Our target was a peroxiredoxin from Candidatus Bathyarchaeota: MGKKAFIINTASYERVAYALSIAATSAILGEKVSVLFGYGGILRLKKGYVDKIGEETDERLRKVLSGWVEKGGLLKISEIMRLIRSFGGKVYACPTAMALHDLTRDDLIDNVDDVRGLVSFLIEEAKDAVIIYV

Our starting binder was this nanobody, numbered sequentially along its chain: QVQLVESGGGLVQPGGSLRLSCAASGFTFSESIMSWVRQAPGEGFEWVSSILPDGDVRDGDSAKGRFTTSRDDAKNTLYLQMSNLQPEDTGVYYCATVSYFFDIPIRMSWGQGTQVTVSS

Backbone model:
Amino acid sequence: MGKKAFIINTASYERVAYALSIAATSAILGEKVSVLFGYGGILRLKKGYVDKIGEETDERLRKVLSGWVEKGGLLKISEIMRLIRSFGGKVYACPTAMALHDLTRDDLIDNVDDVRGLVSFLIEEAKDAVIIYV
Amino acid sequence: QVQLVESGGGLVQPGGSLRLSCAASGFTFSESIMSWVRQAPGEGFEWVSSILPDGDVRDGDSAKGRFTTSRDDAKNTLYLQMSNLQPEDTGVYYCATVSYFFDIPIRMSWGQGTQVTVSS
Repeated sequence: MGKKAFIINTASYERVAYALSIAATSAILGEKVSVLFGYGGILRLKKGYVDKIGEETDERLRKVLSGWVEKGGLLKISEIMRLIRSFGGKVYACPTAMALHDLTRDDLIDNVDDVRGLVSFLIEEAKDAVIIYV
Repeated sequence: QVQLVESGGGLVQPGGSLRLSCAASGFTFSESIMSWVRQAPGEGFEWVSSILPDGDVRDGDSAKGRFTTSRDDAKNTLYLQMSNLQPEDTGVYYCATVSYFFDIPIRMSWGQGTQVTVSS
């Protein structure tokens, strides 16, 4: 049974959404999946921002992605994270990223499994895992 | 519309057995990965097993050696045969599938769940 660890450092909607789709599919197939949101990626755990498609996202993609999401043809990032966690995947917030963006745990959505530093993540969650950096 | 209806839950004593069923409709069952997921009171979700269209079963740690997942494509039904049940197996068991559009997940579908309670 495989193990995948995702490190997400971008807030770009399409890059995060696709990375999370890989994570979700891996979890459905029985792999152990852990996702760490660091640096700019932490914004996708911030209350009120999780599903926004704004300036962080490539200008050419904003309308296309917004249109498909509004029609129900693509899952929102929040929905993909719920899918990941429903199949036992874990979602972590990096405390350094939180500090860089002046965020506390109360600023983050409830669906975060824990706050984990990179060292702890590499030692535990990423040990013997395929690491996917986004 | 995708419908998943779980049944077969109940109250059993430790060491007992239950067979859960999930009646599926509204999608091509035979081409879908089907999964069992459970949730104990106050806990997060735990993946129990997945069964691929070809019948290949992937078991989680909780299922190995005690639970058998199977599918009947002619009846659009997913099964979970549970044996040697223990109190830690108590929870709501959900039948789940994920719909894809060209390899991108676009919808997760769940049943309402069926309660399994293991206590003396």

Let's look at the site, a largely helical, hydrophobic surface. The target's Ile28, Leu83 and Phe87 met the binder's Val98 in CDR3, and binder residues Ser35, Val37, Trp47 and Met108 also surrounded Phe87. From CDR2, Ser50 and Arg58 hydrogen-bonded to the backbone of target Ile28 and Leu29. Along CDR3, Tyr100 hydrogen-bonded to target Thr25, while Ile104 and Pro105 rested against target Tyr18 and Ser21.

Keep in mind that every structure and binding outcome here was computed, not measured. Each candidate carried mutations made in the best binder so far, the incumbent.

## Candidate 1: I33Y/S35F/R58M

With I33Y/S35F/R58M in place, predicted binding was far weaker than for the starting design. No reliable binding mode emerged. Aromatic rings may have crowded target Ile28, Leu29 and Phe87, and methionine could not supply Arg58's side-chain hydrogen bond, but we could not separate these effects.

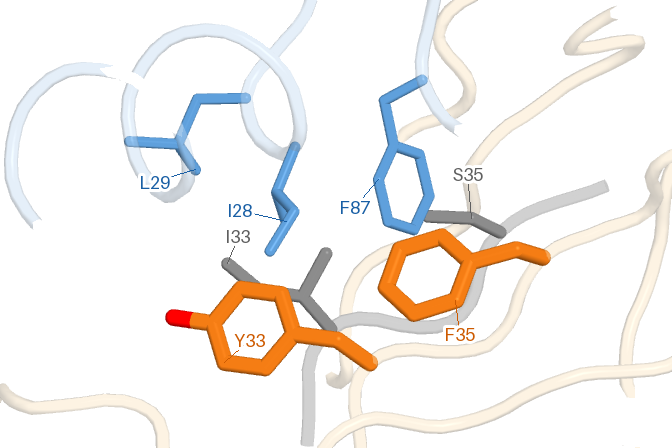
S35F and I33Y are shown near target Ile28, Leu29 and Phe87, with old side chains gray, new ones orange and target residues blue. Each close-up shows one of several predicted models, with close polar atoms joined by dashes; some don't hold up in repeat predictions, and the text doesn't count them.

## Candidate 2: V98I

Scoring V98I suggested poorer binding to the target. Isoleucine kept valine's contacts with target Ile28 and Leu83 but lost Phe87. In these surroundings, the extra carbon apparently fitted less well.

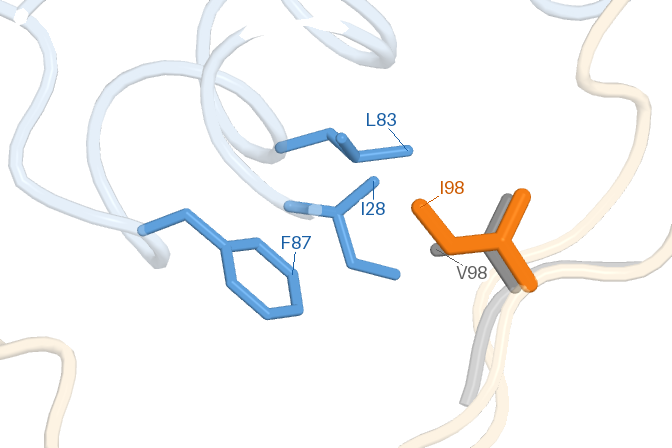
V98I is shown with target Ile28, Leu83 and Phe87.

## Candidate 3: S35P

In the S35P variant, predicted recognition of the target was poorer than in the incumbent. Proline still met target Phe87, but the binder's Trp47 no longer did, and new CDR3 contacts with target Tyr18, Trp68 and Leu74 did not compensate. Proline may have distorted the strand beneath Phe87.

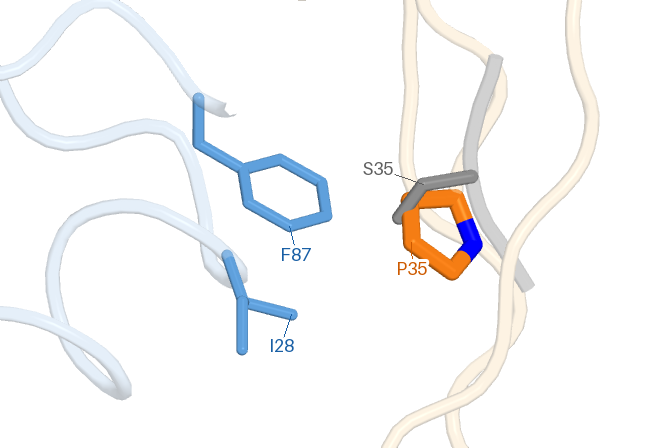
S35P is shown beside target Ile28 and Phe87.

## Candidate 4: M108G

With M108G in place, modelled binding was stronger than for the incumbent. Methionine had lain against target Leu83, Ser86 and Phe87, whereas glycine only grazed Leu83. But notice the neighbours: the binder's Ala96 now reached Phe87, and its Trp110 reached Leu83. Removing bulk probably let the surfaces settle together. This became our incumbent.

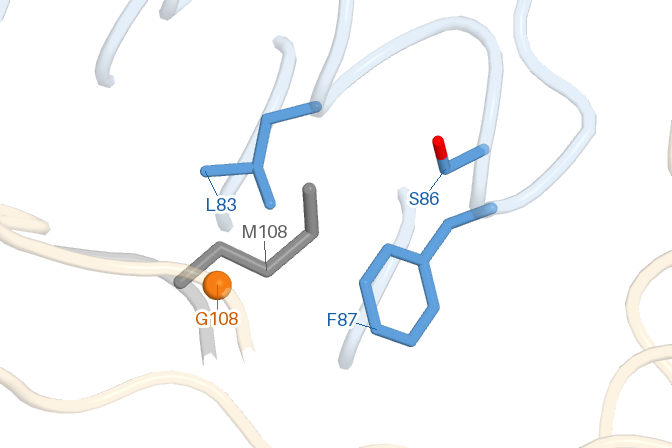
M108G is shown with target Leu83, Ser86 and Phe87.

## Candidate 5: R107V

Scoring R107V suggested weaker binding. Both arginine and valine only brushed target Leu75, so the contacts did not explain the decline.

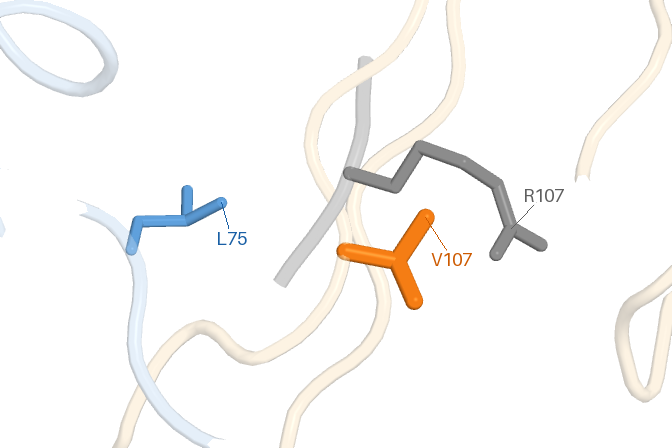
R107V is shown near target Leu75.

## Candidate 6: I33L/R58V/Y100K

In the I33L/R58V/Y100K variant, predicted recognition was far poorer, and the binder could not be placed with confidence. Ile33 had been marginal, but Arg58 had hydrogen-bonded to target Leu29 and touched Met1, while Tyr100 had bonded to target Thr25. Replacing both polar anchors was a plausible cause.

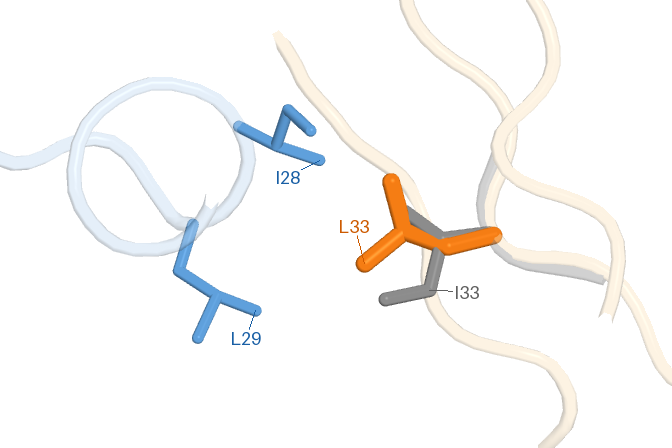
I33L is shown near target Ile28 and Leu29, with the variant laid onto the earlier design's pose.

## Candidate 7: F101R

With F101R in place, computed binding was stronger than for the incumbent. Neither side chain held a steady contact with the target, so the interface offered no direct explanation. Perhaps a polar residue suited this CDR3 position better. We carried it forward alongside M108G.

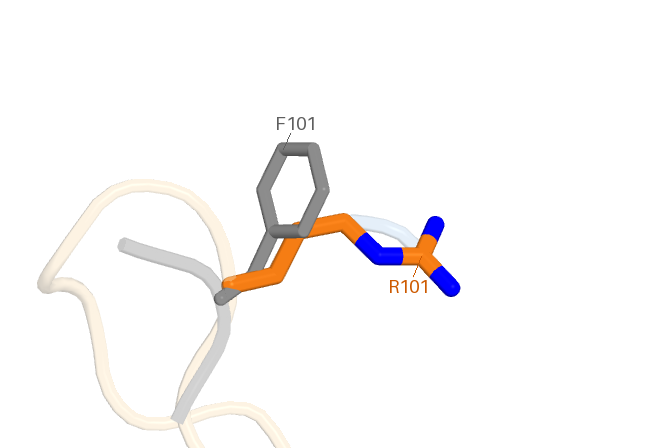
F101R is shown, with no target residue close enough to draw.

## Candidate 8: S35V/Y100Q/I104N

Scoring S35V/Y100Q/I104N suggested much poorer binding, without a dependable docked structure. The original residues had met target Phe87, Thr25 and Tyr18, respectively. Added branching at 35 or lost nonpolar surface at 100 and 104 could each have contributed.

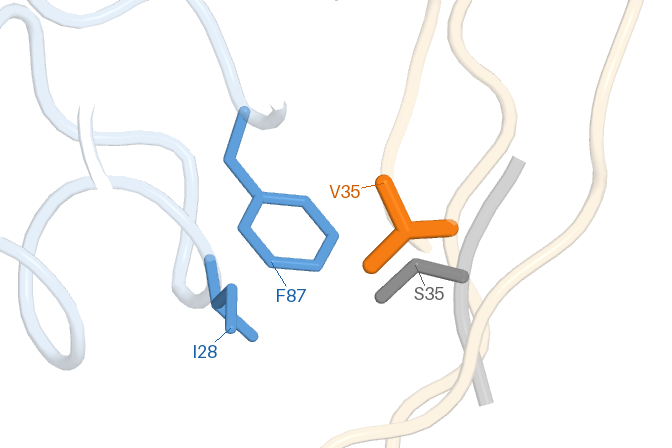
S35V is shown near target Ile28 and Phe87.

## Candidate 9: V98F

In the V98F variant, modelled recognition was far poorer than in the incumbent. Like valine, phenylalanine touched target Ile28, Leu83 and Phe87. Elsewhere, though, the binder's Arg58 lost its bond to Leu29, and its Pro105 left Ser21. The ring was probably too large, levering other parts of the interface apart.

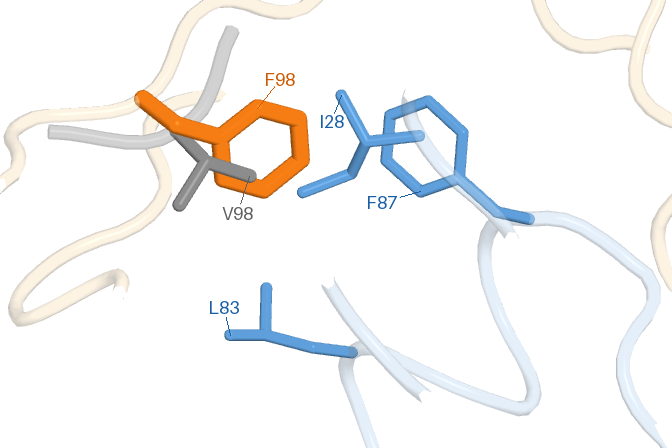
V98F is shown among target Ile28, Leu83 and Phe87.

## Candidate 10: V98I/S99L/I106V

With V98I/S99L/I106V in place, predicted binding was stronger than for the incumbent. This time Ile98 kept target Ile28, Leu83 and Phe87 and added Ala24. Position 99 still had no steady partner, and Val106 skimmed target Gly72 as well as Gly73 and Leu75. The binder's Ile33 and Leu52 also closed onto Leu29, and its Trp110 onto Arg82.

Recall that V98I had hurt earlier. Gly108 may have made room for it, but we could not credit any single mutation. All three went into the new incumbent.

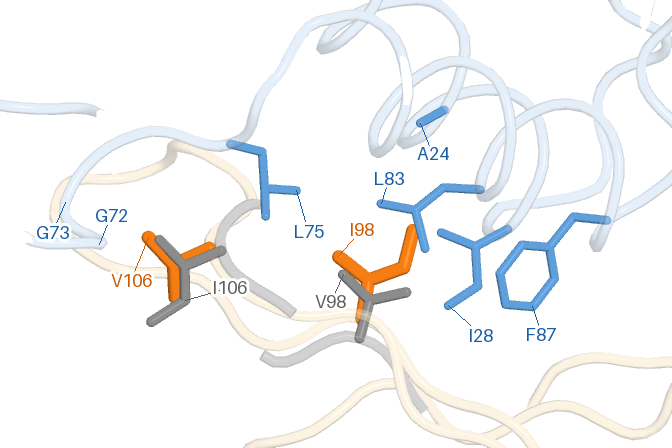
V98I and I106V are shown with target Ala24, Ile28, Gly72, Gly73, Leu75, Leu83 and Phe87.

## Candidate 11: I98V/I104S/P105K

Scoring I98V/I104S/P105K suggested far weaker binding, and no trustworthy complex formed in the model. Valine at 98 had docked before, so suspicion fell more on the polar replacements for Ile104 and Pro105, which had rested on target Tyr18 and Ser21.

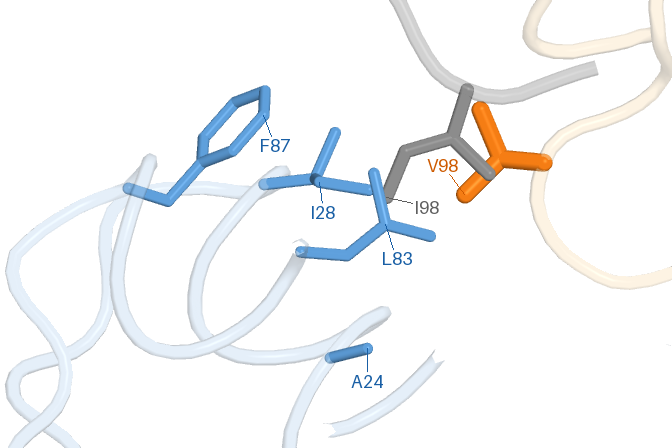
I98V is shown with target Ala24, Ile28, Leu83 and Phe87.

## Candidate 12: I98V/V106I/G108M

In the I98V/V106I/G108M variant, computed recognition was far poorer than in the incumbent. Position 98 lost target Ala24, position 106 drew away from Gly72, and methionine again lay against Leu83 and Ser86. The binder's Ile33, Ala96 and Trp110 lost their hold on Leu29, Phe87 and Arg82, respectively. These reversions together seemed to undo the closer fit.

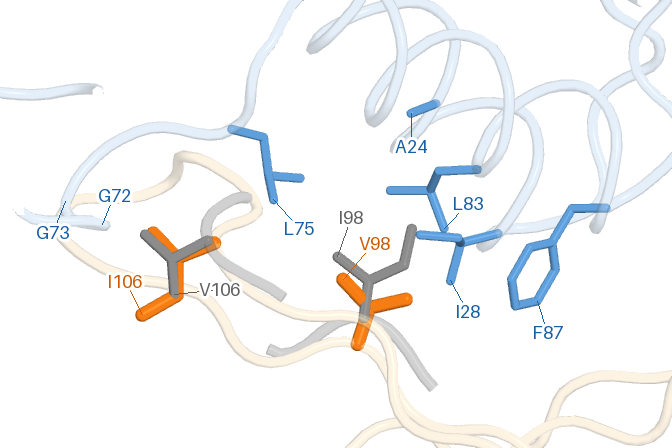
I98V and V106I are shown with target Ala24, Ile28, Gly72, Gly73, Leu75, Leu83 and Phe87.

## Candidate 13: R101S

With R101S in place, predicted binding was about the same as for the incumbent. Serine, like arginine, had no lasting target contact. The earlier gain here may therefore have come from removing phenylalanine rather than adding charge. We kept Arg101.

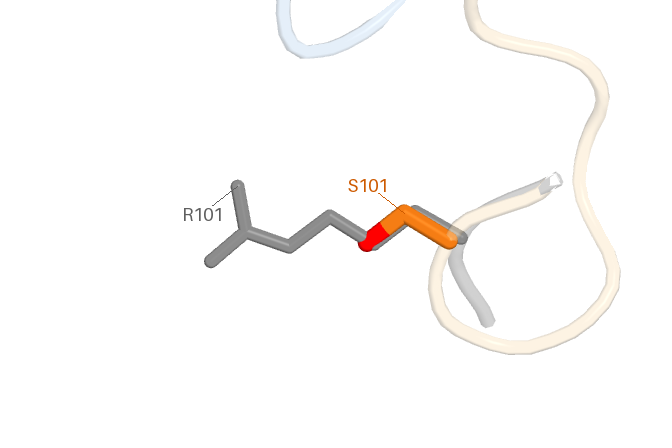
R101S is shown, with no target residue near enough to draw.

## Candidate 14: S35N

Scoring S35N suggested much poorer binding. Asparagine retained target Phe87 and also reached Ile28, so more contact did not mean a better design. Its larger polar amide was probably costly to bury between those hydrophobic side chains.

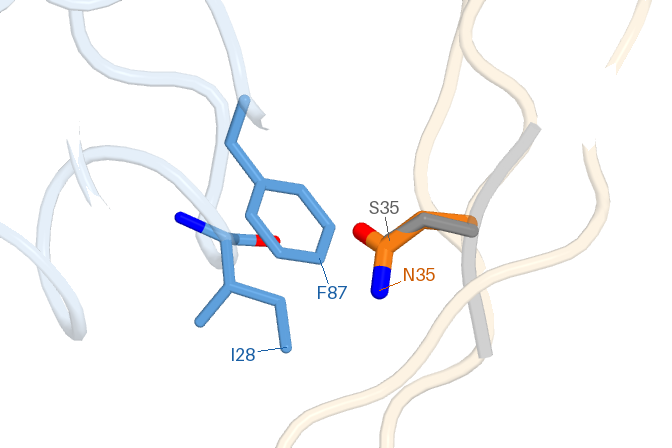
S35N is shown beside target Ile28 and Phe87.

## Candidate 15: I98L

In the I98L variant, predicted recognition was poorer than in the incumbent. Leucine met the same target residues: Ala24, Ile28, Leu83 and Phe87. The contacts gave no explanation, though isoleucine's branching near the backbone may have suited the pocket better.

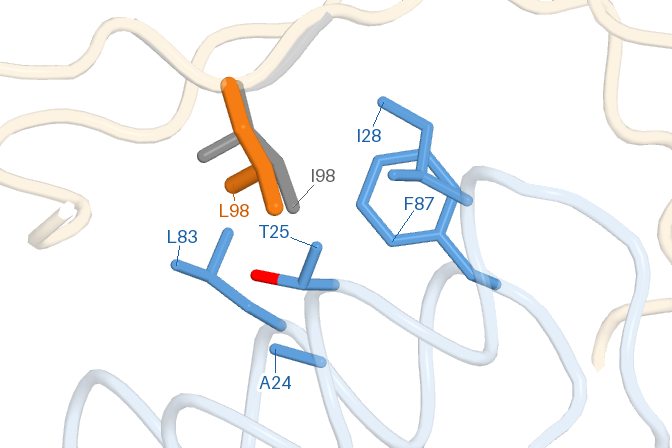
I98L is shown among target Ala24, Thr25, Ile28, Leu83 and Phe87.

## Candidate 16: P105R

With P105R in place, modelled binding was far weaker, and the binder's placement became uncertain. Proline had sat against target Ser21. A long, charged arginine may have lacked room there, or left the loop too flexible.

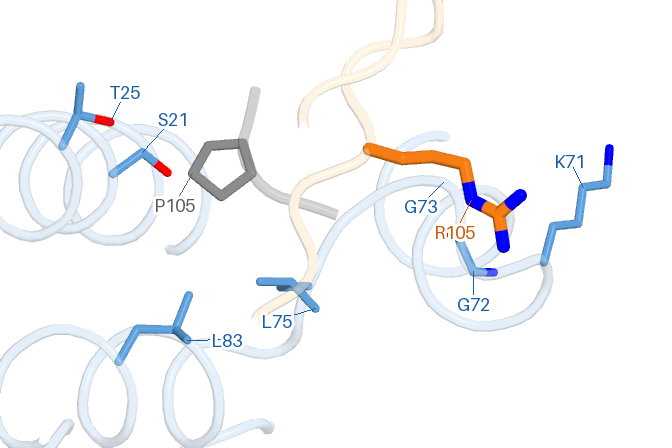
P105R is shown near target Ser21, Thr25, Lys71, Gly72, Gly73, Leu75 and Leu83, with the variant laid onto the earlier design's pose.

## Candidate 17: I33T

Scoring I33T suggested essentially unchanged binding. Threonine kept target Ile28 and gave up Leu29, so that contact appeared dispensable at this position. Ile33 stayed.

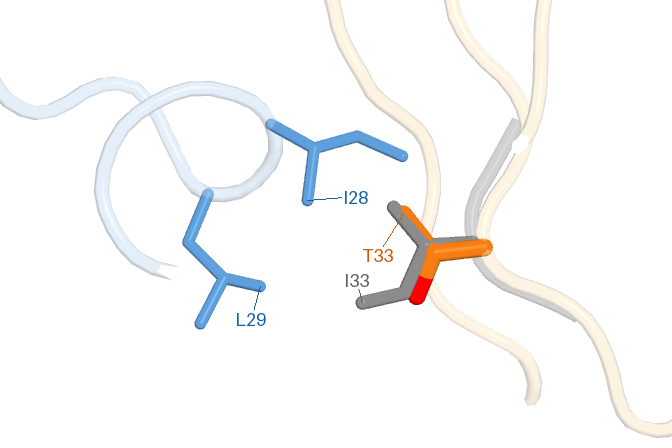
I33T is shown beside target Ile28 and Leu29.

## Candidate 18: S50A/R107T/G108D

In the S50A/R107T/G108D variant, predicted recognition was far poorer than in the incumbent. Alanine lost Ser50's bond to the target's Ile28 backbone, Thr107 stayed marginal at Leu75, and Asp108 put a charge against hydrophobic Leu83. The binder's Ser35 and Trp47 left Phe87, and its Arg58 lost the Leu29 bond. New contacts from Trp47 to target Ile28 and Leu29, and from Phe102 to target Trp68, suggested a shifted, less favorable fit.

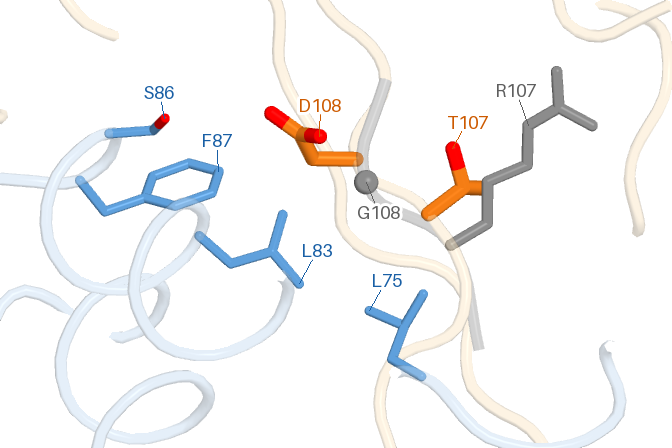
G108D and R107T are shown with target Leu75, Leu83, Ser86 and Phe87.

## What the predictions favored

So where did we end up? The best design was candidate 10, carrying V98I/S99L/F101R/I106V/M108G, with a confidently modelled interface and far better predicted binding than the start: QVQLVESGGGLVQPGGSLRLSCAASGFTFSESIMSWVRQAPGEGFEWVSSILPDGDVRDGDSAKGRFTTSRDDAKNTLYLQMSNLQPEDTGVYYCATILYRFDIPVRGSWGQGTQVTVSS

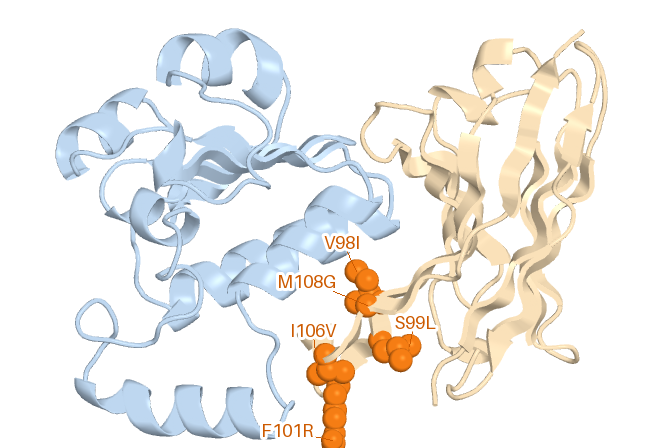
The final complex shows the target in pale blue, the binder in pale orange and side chains that differ from the start as orange spheres.

Above all, the predictions favored a snug fit around the target's Ile28, Leu83 and Phe87. On the binder, that meant a small serine at 35, glycine at 108 and a branched aliphatic residue at 98, with isoleucine succeeding alongside Gly108, Leu99 and Val106. Val37, Trp47, Ala96 and Trp110 completed the hydrophobic surround.

The best models also kept Ser50 and Arg58 bonded to the target backbone, Tyr100 bonded to Thr25, and nonpolar Ile104 and Pro105 against Tyr18 and Ser21, though of these only Pro105 was tested alone. Binder position 33 tolerated threonine, 101 accepted either polar residue tried, and 107 preferred arginine to valine.

What the predictions disfavored was an aromatic ring or leucine at 98, proline or asparagine at 35, methionine at 108, and arginine in place of Pro105.